# Side-chain replacements in a minibinder against a RelE/ParE family toxin

Target, a type II toxin-antitoxin system RelE/ParE family toxin from Flavobacterium sp.: MSFKIVIEPRAIFDIQEAVDYYDFKQIGLGEYFFQVLEDHIEVVRNNPFFQIRYKDYYGLPIKKFPFIIFYFIQ

Starting binder, 74 residues: QSLLSPEELAAYFERESGRRASPNVLRIVRRLNRRFNGGASPDLPPARVIALLPPEQAASEEEVVRILREILRQ

The predicted pose of the binder on its target:
């Protein structure tokens, strides 16, 4: 059973900045980051009920990268 | 769901975020849309990804509230 994923404009921009940063740091690193990010969004899609960070808002830490996917269900 | 061309979509994100789109924004939007558009259960509310935050920002209640106000203002 899968939840619909809506990625808000702020999040798109955050992702763009991370991908651009890692592309600048090392060939292939932006793509690796993006693949890892997609896999974590897939986890949210299949089961979004992870750690609550503030009231009704959830955060899923991204393995190997210093980011948290911040989201809510509405 | 968007009917906009990739260029129109980039312009939309620039207006909404107040930040400049890079060439990666189109790749990111297309790829996420392809992977996560569809397949959702109609009975489940969407999971809305609102930000990609460093851990220290996600721990601050004030920062979380500020991000939410930006998104919900629309």
């Amino acid at each position: 059973m899968s939840f619909k994923i809506v990625i808000e404009p702020r999040a798109i921009f955050d992702i763009q900045e991370a991908v651009d940063y890692y592309d600048f740091k090392q060939i292939g690193l932006g793509e690796y980051f993006f693949q890892v990010l997609e896999d974590h969004i897939e986890v949210v899609r299949n089961n979004p009920f992870f750690q609550i960070r503030y009231k009704d808002y959830y955060g899923l830490p991204i393995k190997k990268f210093p980011f948290i996917i911040f989201y809510f269900i509405q | 769901q968007s009917l906009l061309s990739p260029e129109e979509l980039a312009a939309y994100f620039e207006r909404e975020s107040g930040r400049r789109a890079s060439p990666n924004v189109l790749r990111i939007v297309r790829r996420l849309n392809r992977r996560f558009n569809g397949g959702a259960s109609p009975d489940l509310p969407p999971a809305r990804v609102i930000a990609l935050l460093p851990p220290e920002q996600a721990a601050s209640e004030e920062e979380v509230v500020r991000i939410l106000r930006e998104i919900l203002r629309q």

All structures and binding outcomes here are computed predictions, and none comes from an experiment.

The site spans the target's strands and helices. The binder's strand, beginning at Ala47, pairs with the backbone of target Lys4, Val6 and Glu8 on one side and target Ile68, Phe70 and Phe72 on the other. Its second helix covers target Ile12, Ile15 and Phe34, beside an acidic patch. Its first helix meets target Pro9, and its third meets target Tyr54 and Tyr57.

Each round modifies the incumbent, the best design so far, and is compared with it. Residues belong to the binder unless marked as the target's.

## Round 1: Ala21 to Leu, Phe36 to Leu, Ile67 to Phe

This variant is predicted to bind worse and is dropped. Phe36 rests against target Ile5, Glu38, Ile41, Glu42 and Arg45, whereas leucine reaches only target Ile41 and Arg45. That thinner packing may outweigh the new contacts of Leu21 with target Ile12 and Phe67 with target Phe70.

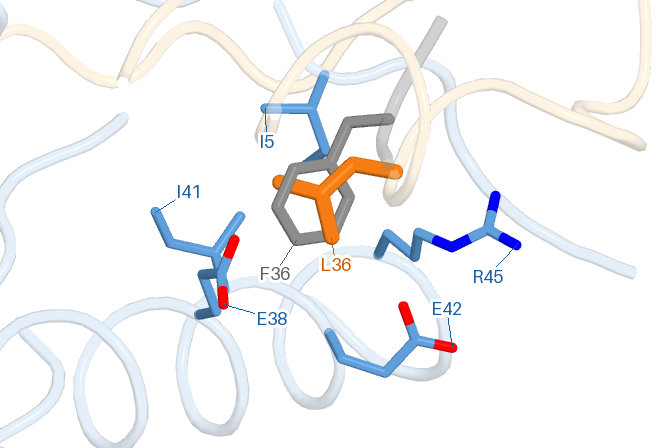
Phe36 to Leu, with the old side chain gray, the new one orange, and target residues including Ile5, Ile41 and Arg45 blue. In every panel, a dashed line is a polar contact in that particular model; the text goes by what most predictions agree on, which may be fewer bonds.

## Round 2: Ser22 to Tyr, Arg31 to Ile, Ser41 to Lys

Together these are predicted to be very damaging, so the starting design stays. Ile31 still touches target Phe34 but cannot form arginine's salt bridges with target Glu31 and Glu38. Position 41 also loses its backbone hydrogen bond to target Ser2. Tyr22 settles against target Gln16 and Asp20, apparently too little compensation.

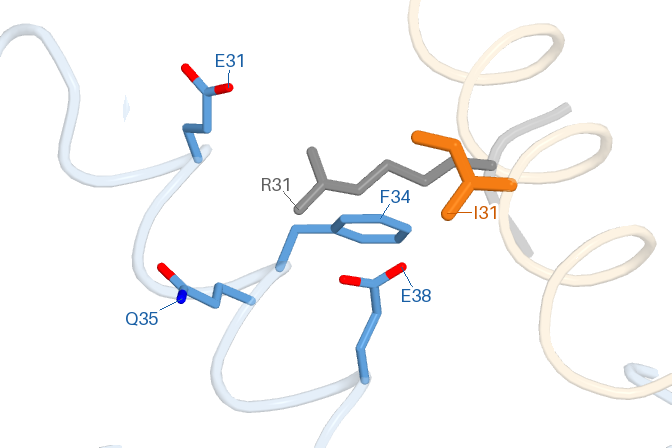
Arg31 to Ile, beside target Glu31, Phe34 and Glu38.

## Round 3: Tyr12 to Val, Arg48 to Met

Predicted binding is much worse, and the pair is discarded. In the incumbent, Tyr12 touches target Pro9, while Arg48 lies across target Val6 and Phe72 and pairs its charge with target Glu8. The variant cannot be placed reliably on the target, so its contacts are unknown.

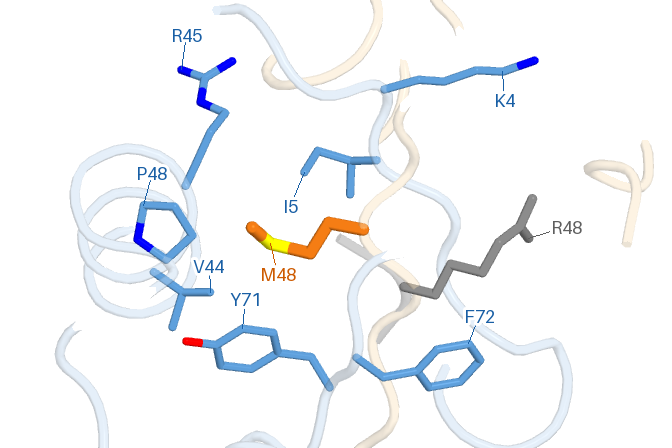
Arg48 to Met, with target Lys4, Ile5, Tyr71 and Phe72.

## Round 4: Ala21 to Asp, Arg35 to Trp, Ala51 to Tyr

The combination is predicted to be severely harmful and is rejected. No dependable model of the complex emerges. Tryptophan cannot replace Arg35's salt bridges to target Glu38, Asp39 and Glu42, and tyrosine might crowd the strand where Ala51 meets target Phe70, but both explanations are conjecture.

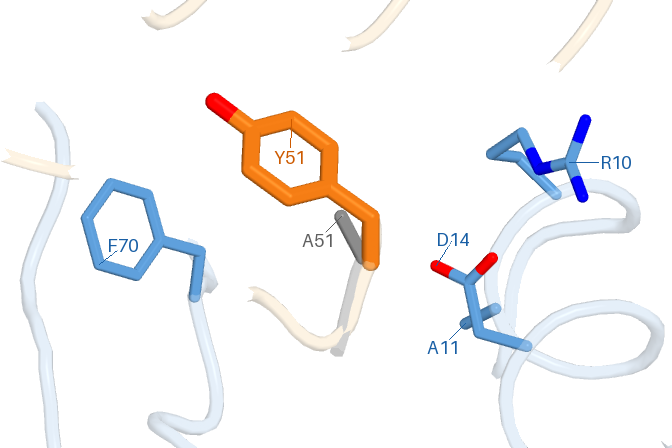
Ala51 to Tyr, with target Arg10, Asp14 and Phe70.

## Round 5: Arg48 to Met, Pro54 to Gly

This design is predicted to bind far worse, leaving the incumbent unchanged. Met48 loses the salt bridge to target Glu8 and occupies a largely hydrophobic pocket including target Phe3, Ile5, Pro48 and Tyr71. It also takes over Ala47's backbone bonds to target Lys4 and Val6, suggesting that this part of the strand slips by one residue. Position 54 hardly meets the target either way, though glycine could add flexibility.

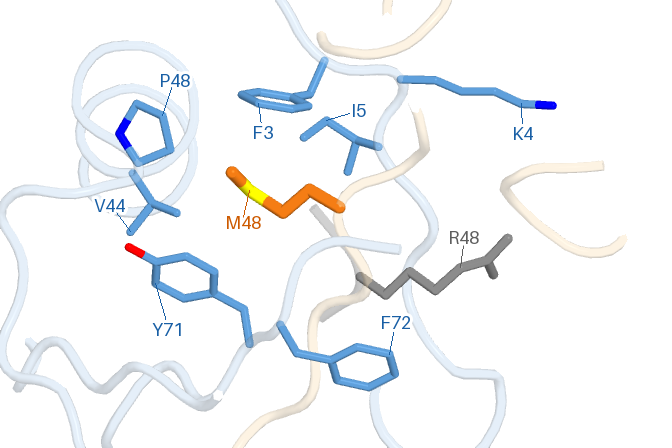
Arg48 to Met, with target Phe3, Ile5, Pro48 and Tyr71.

## Round 6: Val29 to Trp, Asn37 to Glu

The pair is predicted to be advantageous, and both replacements enter the incumbent. Trp29 touches target Ile12 as valine did, and position 37 makes no lasting contact before or after. Nearby, Ser17 and Val25 gain contact with target Phe13, while Asn24 loses its hydrogen bond to target Asp20. The large ring may reseat the helices on this hydrophobic patch, but neither replacement is tested alone.

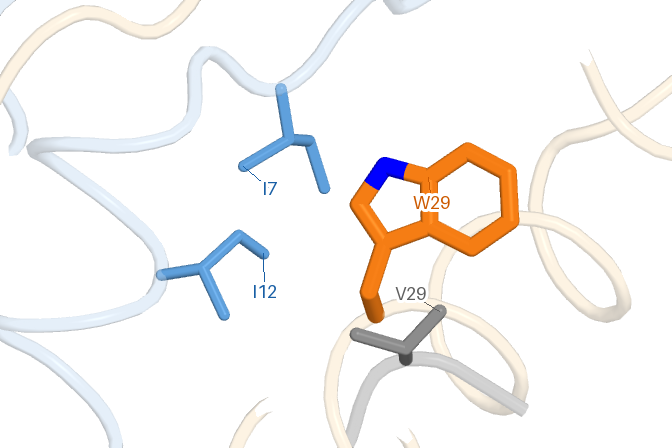
Val29 to Trp, beside target Ile7 and Ile12.

## Round 7: Ser17 to Phe, Ile28 to Leu, Ile50 to Met

These replacements are predicted to be harmful and are not kept. Phe17 loses target Phe13, and Leu28 trades target Ile12 and Ile15 for target Val19. Met50 keeps its backbone pairing but exchanges target Tyr57 for target Tyr71. The isoleucines may simply fit their sites more closely.

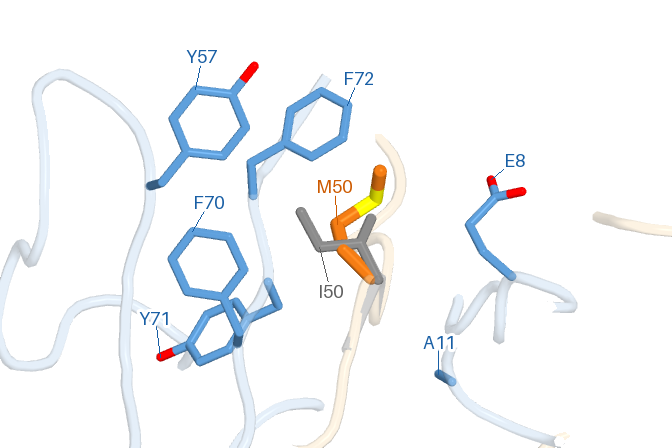
Ile50 to Met, among target Tyr57, Phe70, Tyr71 and Phe72.

## Round 8: Arg31 to Ala, Ala51 to Gln

The variant is predicted to bind worse, so the incumbent stands. Gln51 adds contact with target Arg10, but Ala31 gives up the salt bridges to target Glu31 and Glu38. As in round 2, this suggests that the positive charge matters, although other replacements accompany its loss both times.

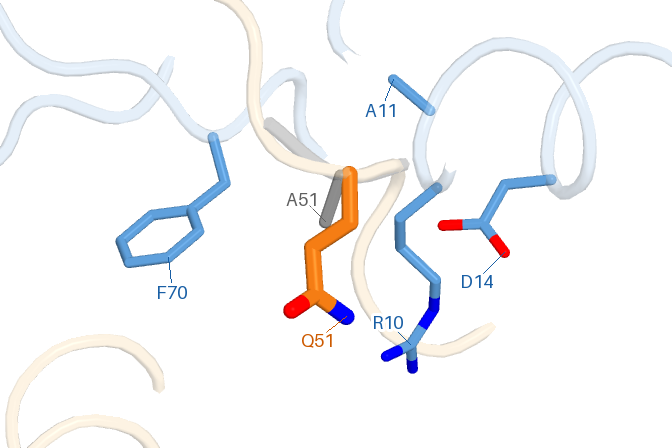
Ala51 to Gln, near target Arg10, Asp14 and Phe70.

## Round 9: Phe13 to Leu, Leu44 to Val, Ile71 to Val

The set is predicted to be tolerated, with no clear gain, and is not adopted. Leu13 loses target Ile12 but retains target Pro9 and Phe13. Val44 still meets target Met1 and Phe3, and Val71 still meets target Arg10. Smaller hydrophobic side chains seem able to do much the same work here.

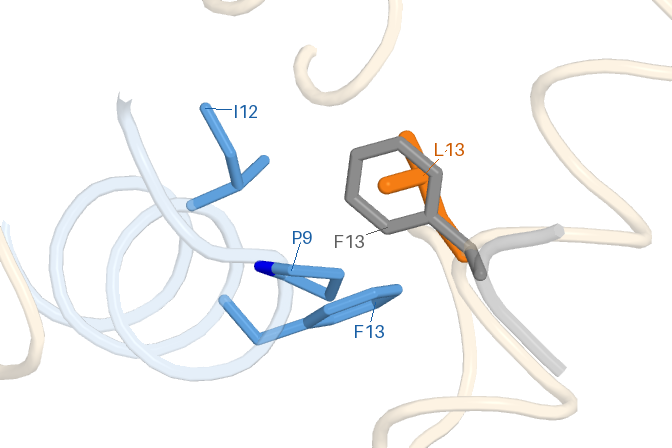
Binder Phe13 to Leu, facing target Pro9, Ile12 and Phe13.

## Round 10: Ala47 to Val, Pro55 to Ala, Ala58 to Val

This design is predicted to bind better and becomes the incumbent. Val47 keeps alanine's backbone bonds and reaches into the pocket of target Phe3, Ile5, Pro48 and Tyr71. Valine suits strands, and here it enters the pocket without the shifted pairing of round 5. Ala55 gains a backbone hydrogen bond with target Pro66, plausibly because it has the amide hydrogen that proline lacks. Val58 adds contact with target Phe70. Any of the three could contribute.

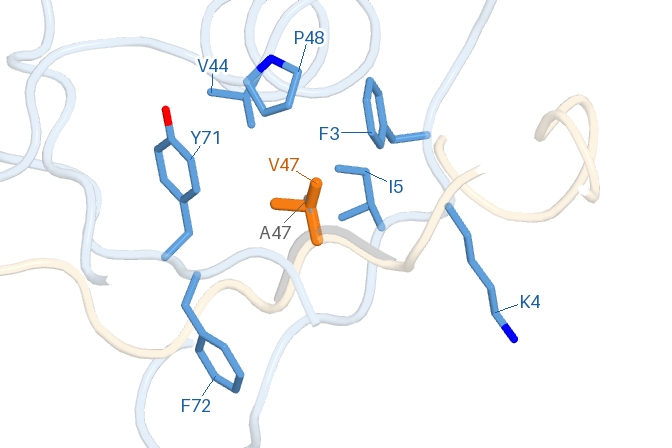
Ala47 to Val, with target Phe3, Ile5, Pro48 and Tyr71.

## Round 11: Leu44 to Val, Val49 to Leu

The pair is predicted to be damaging and is set aside. Leu49 keeps its backbone bonds and its contact with target Ile7, and adds target Ile5, Ile41, Ile69 and Tyr71, so its contacts do not explain the decline. Val44 retains leucine's partners and was part of the tolerated set in round 9, which points tentatively to crowding at position 49.

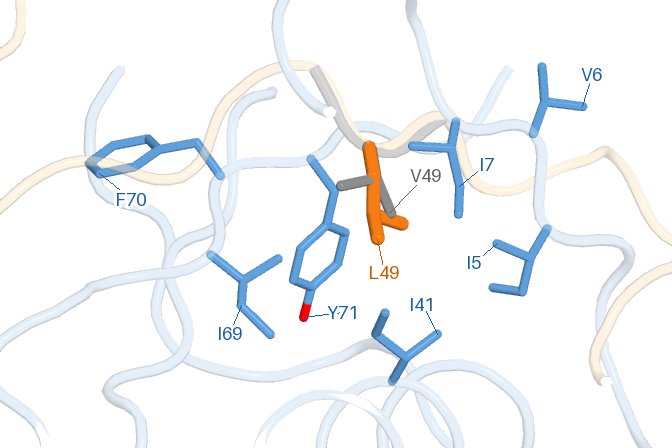
Val49 to Leu, among target Ile5, Ile7, Ile41 and Ile69.

## Round 12: Leu9 to Val, Val25 to Leu

Predicted binding is essentially unchanged, and the incumbent remains. Position 9 has no persistent contact with the target in either form, and Leu25 touches target Phe13 and Gln16 just as valine does.

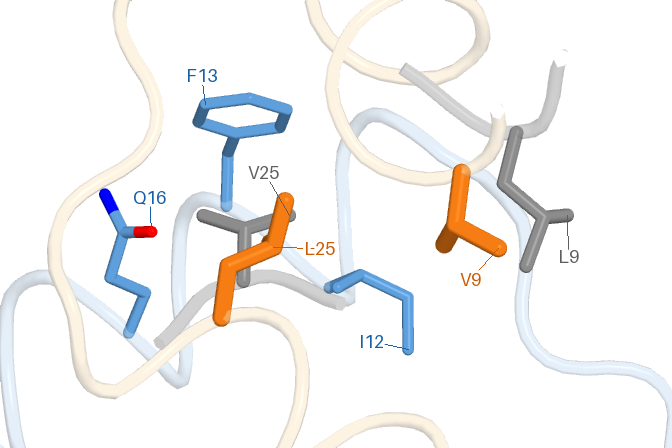
Val25 to Leu and Leu9 to Val, with target Ile12, Phe13 and Gln16.

## Round 13: Arg20 to Lys, Val25 to Leu, Leu52 to Val

These are predicted to be harmless but bring no advantage, so none is retained. Val52 keeps the backbone hydrogen bond to target Asp14 and the packing against target Ile15 and Phe67, while trading target Phe33 and Ile69 for target Leu37. Its setting stays hydrophobic, which may be enough. Leu25 shifts from target Phe13 to target Ile12, and position 20 remains peripheral.

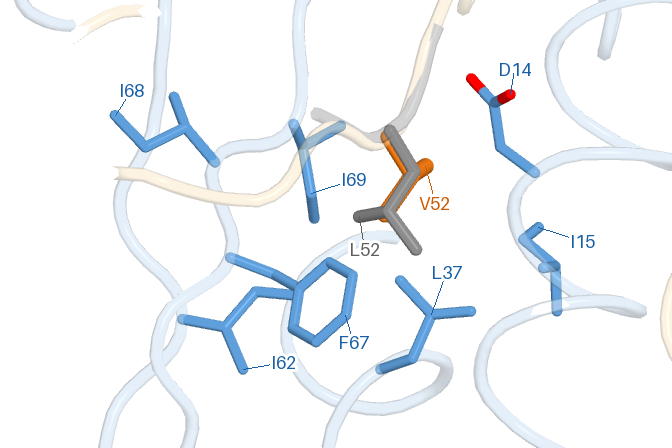
Leu52 to Val, among target Asp14, Ile15, Leu37 and Phe67.

## Round 14: Leu52 to Gln, Leu68 to Gln, Ile71 to Val

The variant is predicted to bind much worse and is discarded. Gln52 puts a polar amide beside target Ile15 and Phe67 and loses target Phe33 and Ile69. Gln68 loses target Tyr54, and Val71 leaves target Arg10. Since Val71 appeared in a tolerated set, the likelier cost is placing glutamines against hydrophobic surfaces.

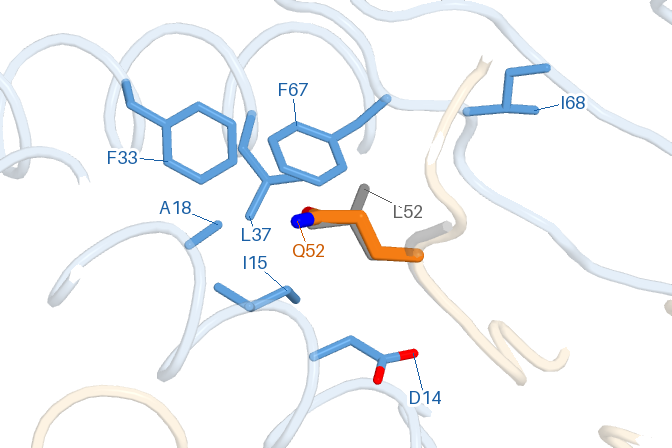
Leu52 to Gln, among target Asp14, Ile15, Phe33 and Phe67.

## Round 15: Val25 to Ala, Leu68 to Val, Ile71 to Tyr

Together these are predicted to be harmful, and the incumbent holds. Ala25 only grazes the helix where valine meets target Phe13 and Gln16. Val68 keeps target Tyr54 and Tyr57 and adds target Phe70, while Tyr71 moves from target Arg10 to target Glu8 and Phe72. Val64 and Leu72 lose contacts, so the third helix may sit less well.

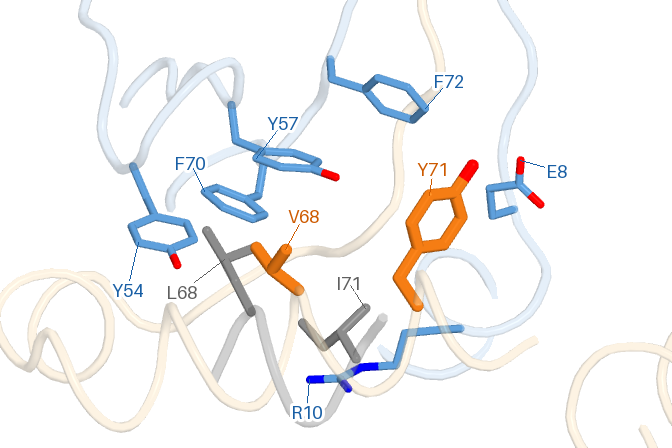
Leu68 to Val and Ile71 to Tyr, with target Glu8, Tyr54, Tyr57 and Phe72.

## Round 16: Arg19 to Asp, Ala55 to Lys

This pair is predicted to bind worse and is not carried forward. Asp19 loses arginine's contact with target Phe13 and its salt bridge to target Glu17, whose charge it now shares. That probably outweighs Lys55's added contacts with target Pro61 and Phe67.

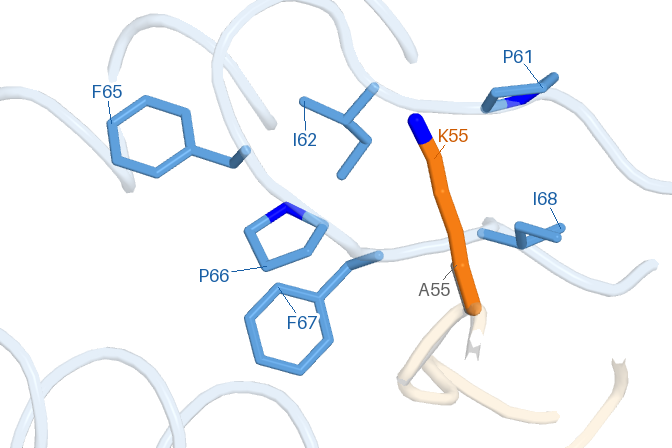
Ala55 to Lys, beside target Pro61, Pro66, Phe67 and Ile68.

## The resulting design

The best design comes from round 10 and is predicted to bind far better than the start. It carries Val29 to Trp, Asn37 to Glu, Ala47 to Val, Pro55 to Ala and Ala58 to Val.

Final sequence: QSLLSPEELAAYFERESGRRASPNVLRIWRRLNRRFEGGASPDLPPVRVIALLPAEQVASEEEVVRILREILRQ

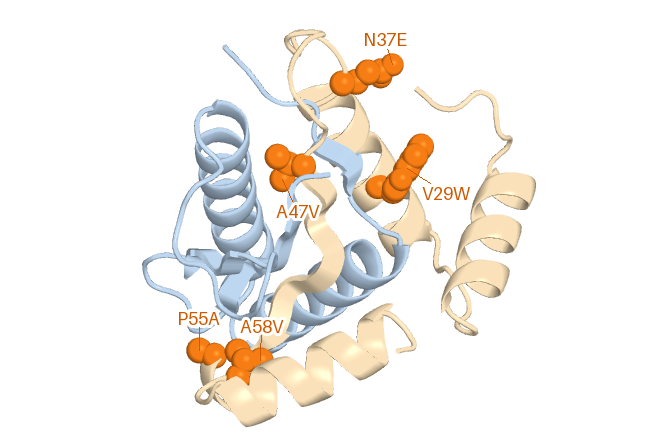
The whole complex, with the target pale blue, the binder pale orange and the replaced side chains as orange spheres.

## What this target wants from a binder

Because replacements come in groups, preferences at single positions are inferences. The predictions favor a strand paired along both edges, with Val47 in the pocket by target Phe3 and Tyr71, Arg48 beside target Glu8, and β-branched Val49 and Ile50. They favor a hydrophobic residue at 52, either leucine or valine, followed by an available backbone amide at 55 and valine at 58.

Away from the strand, they favor arginines at 19, 31 and 35 opposite the target's acidic residues, and hydrophobic packing from Ile28, Trp29 (introduced with Glu37), Phe36 and Leu68. Conservative changes appear tolerated at 9, 13, 20, 25, 44 and 71.

They disfavor removing the salt-bridging arginines, putting polar side chains at 52 and 68, and shifting the strand's pairing. Extra contacts alone, as with Leu49, do not ensure better predicted binding.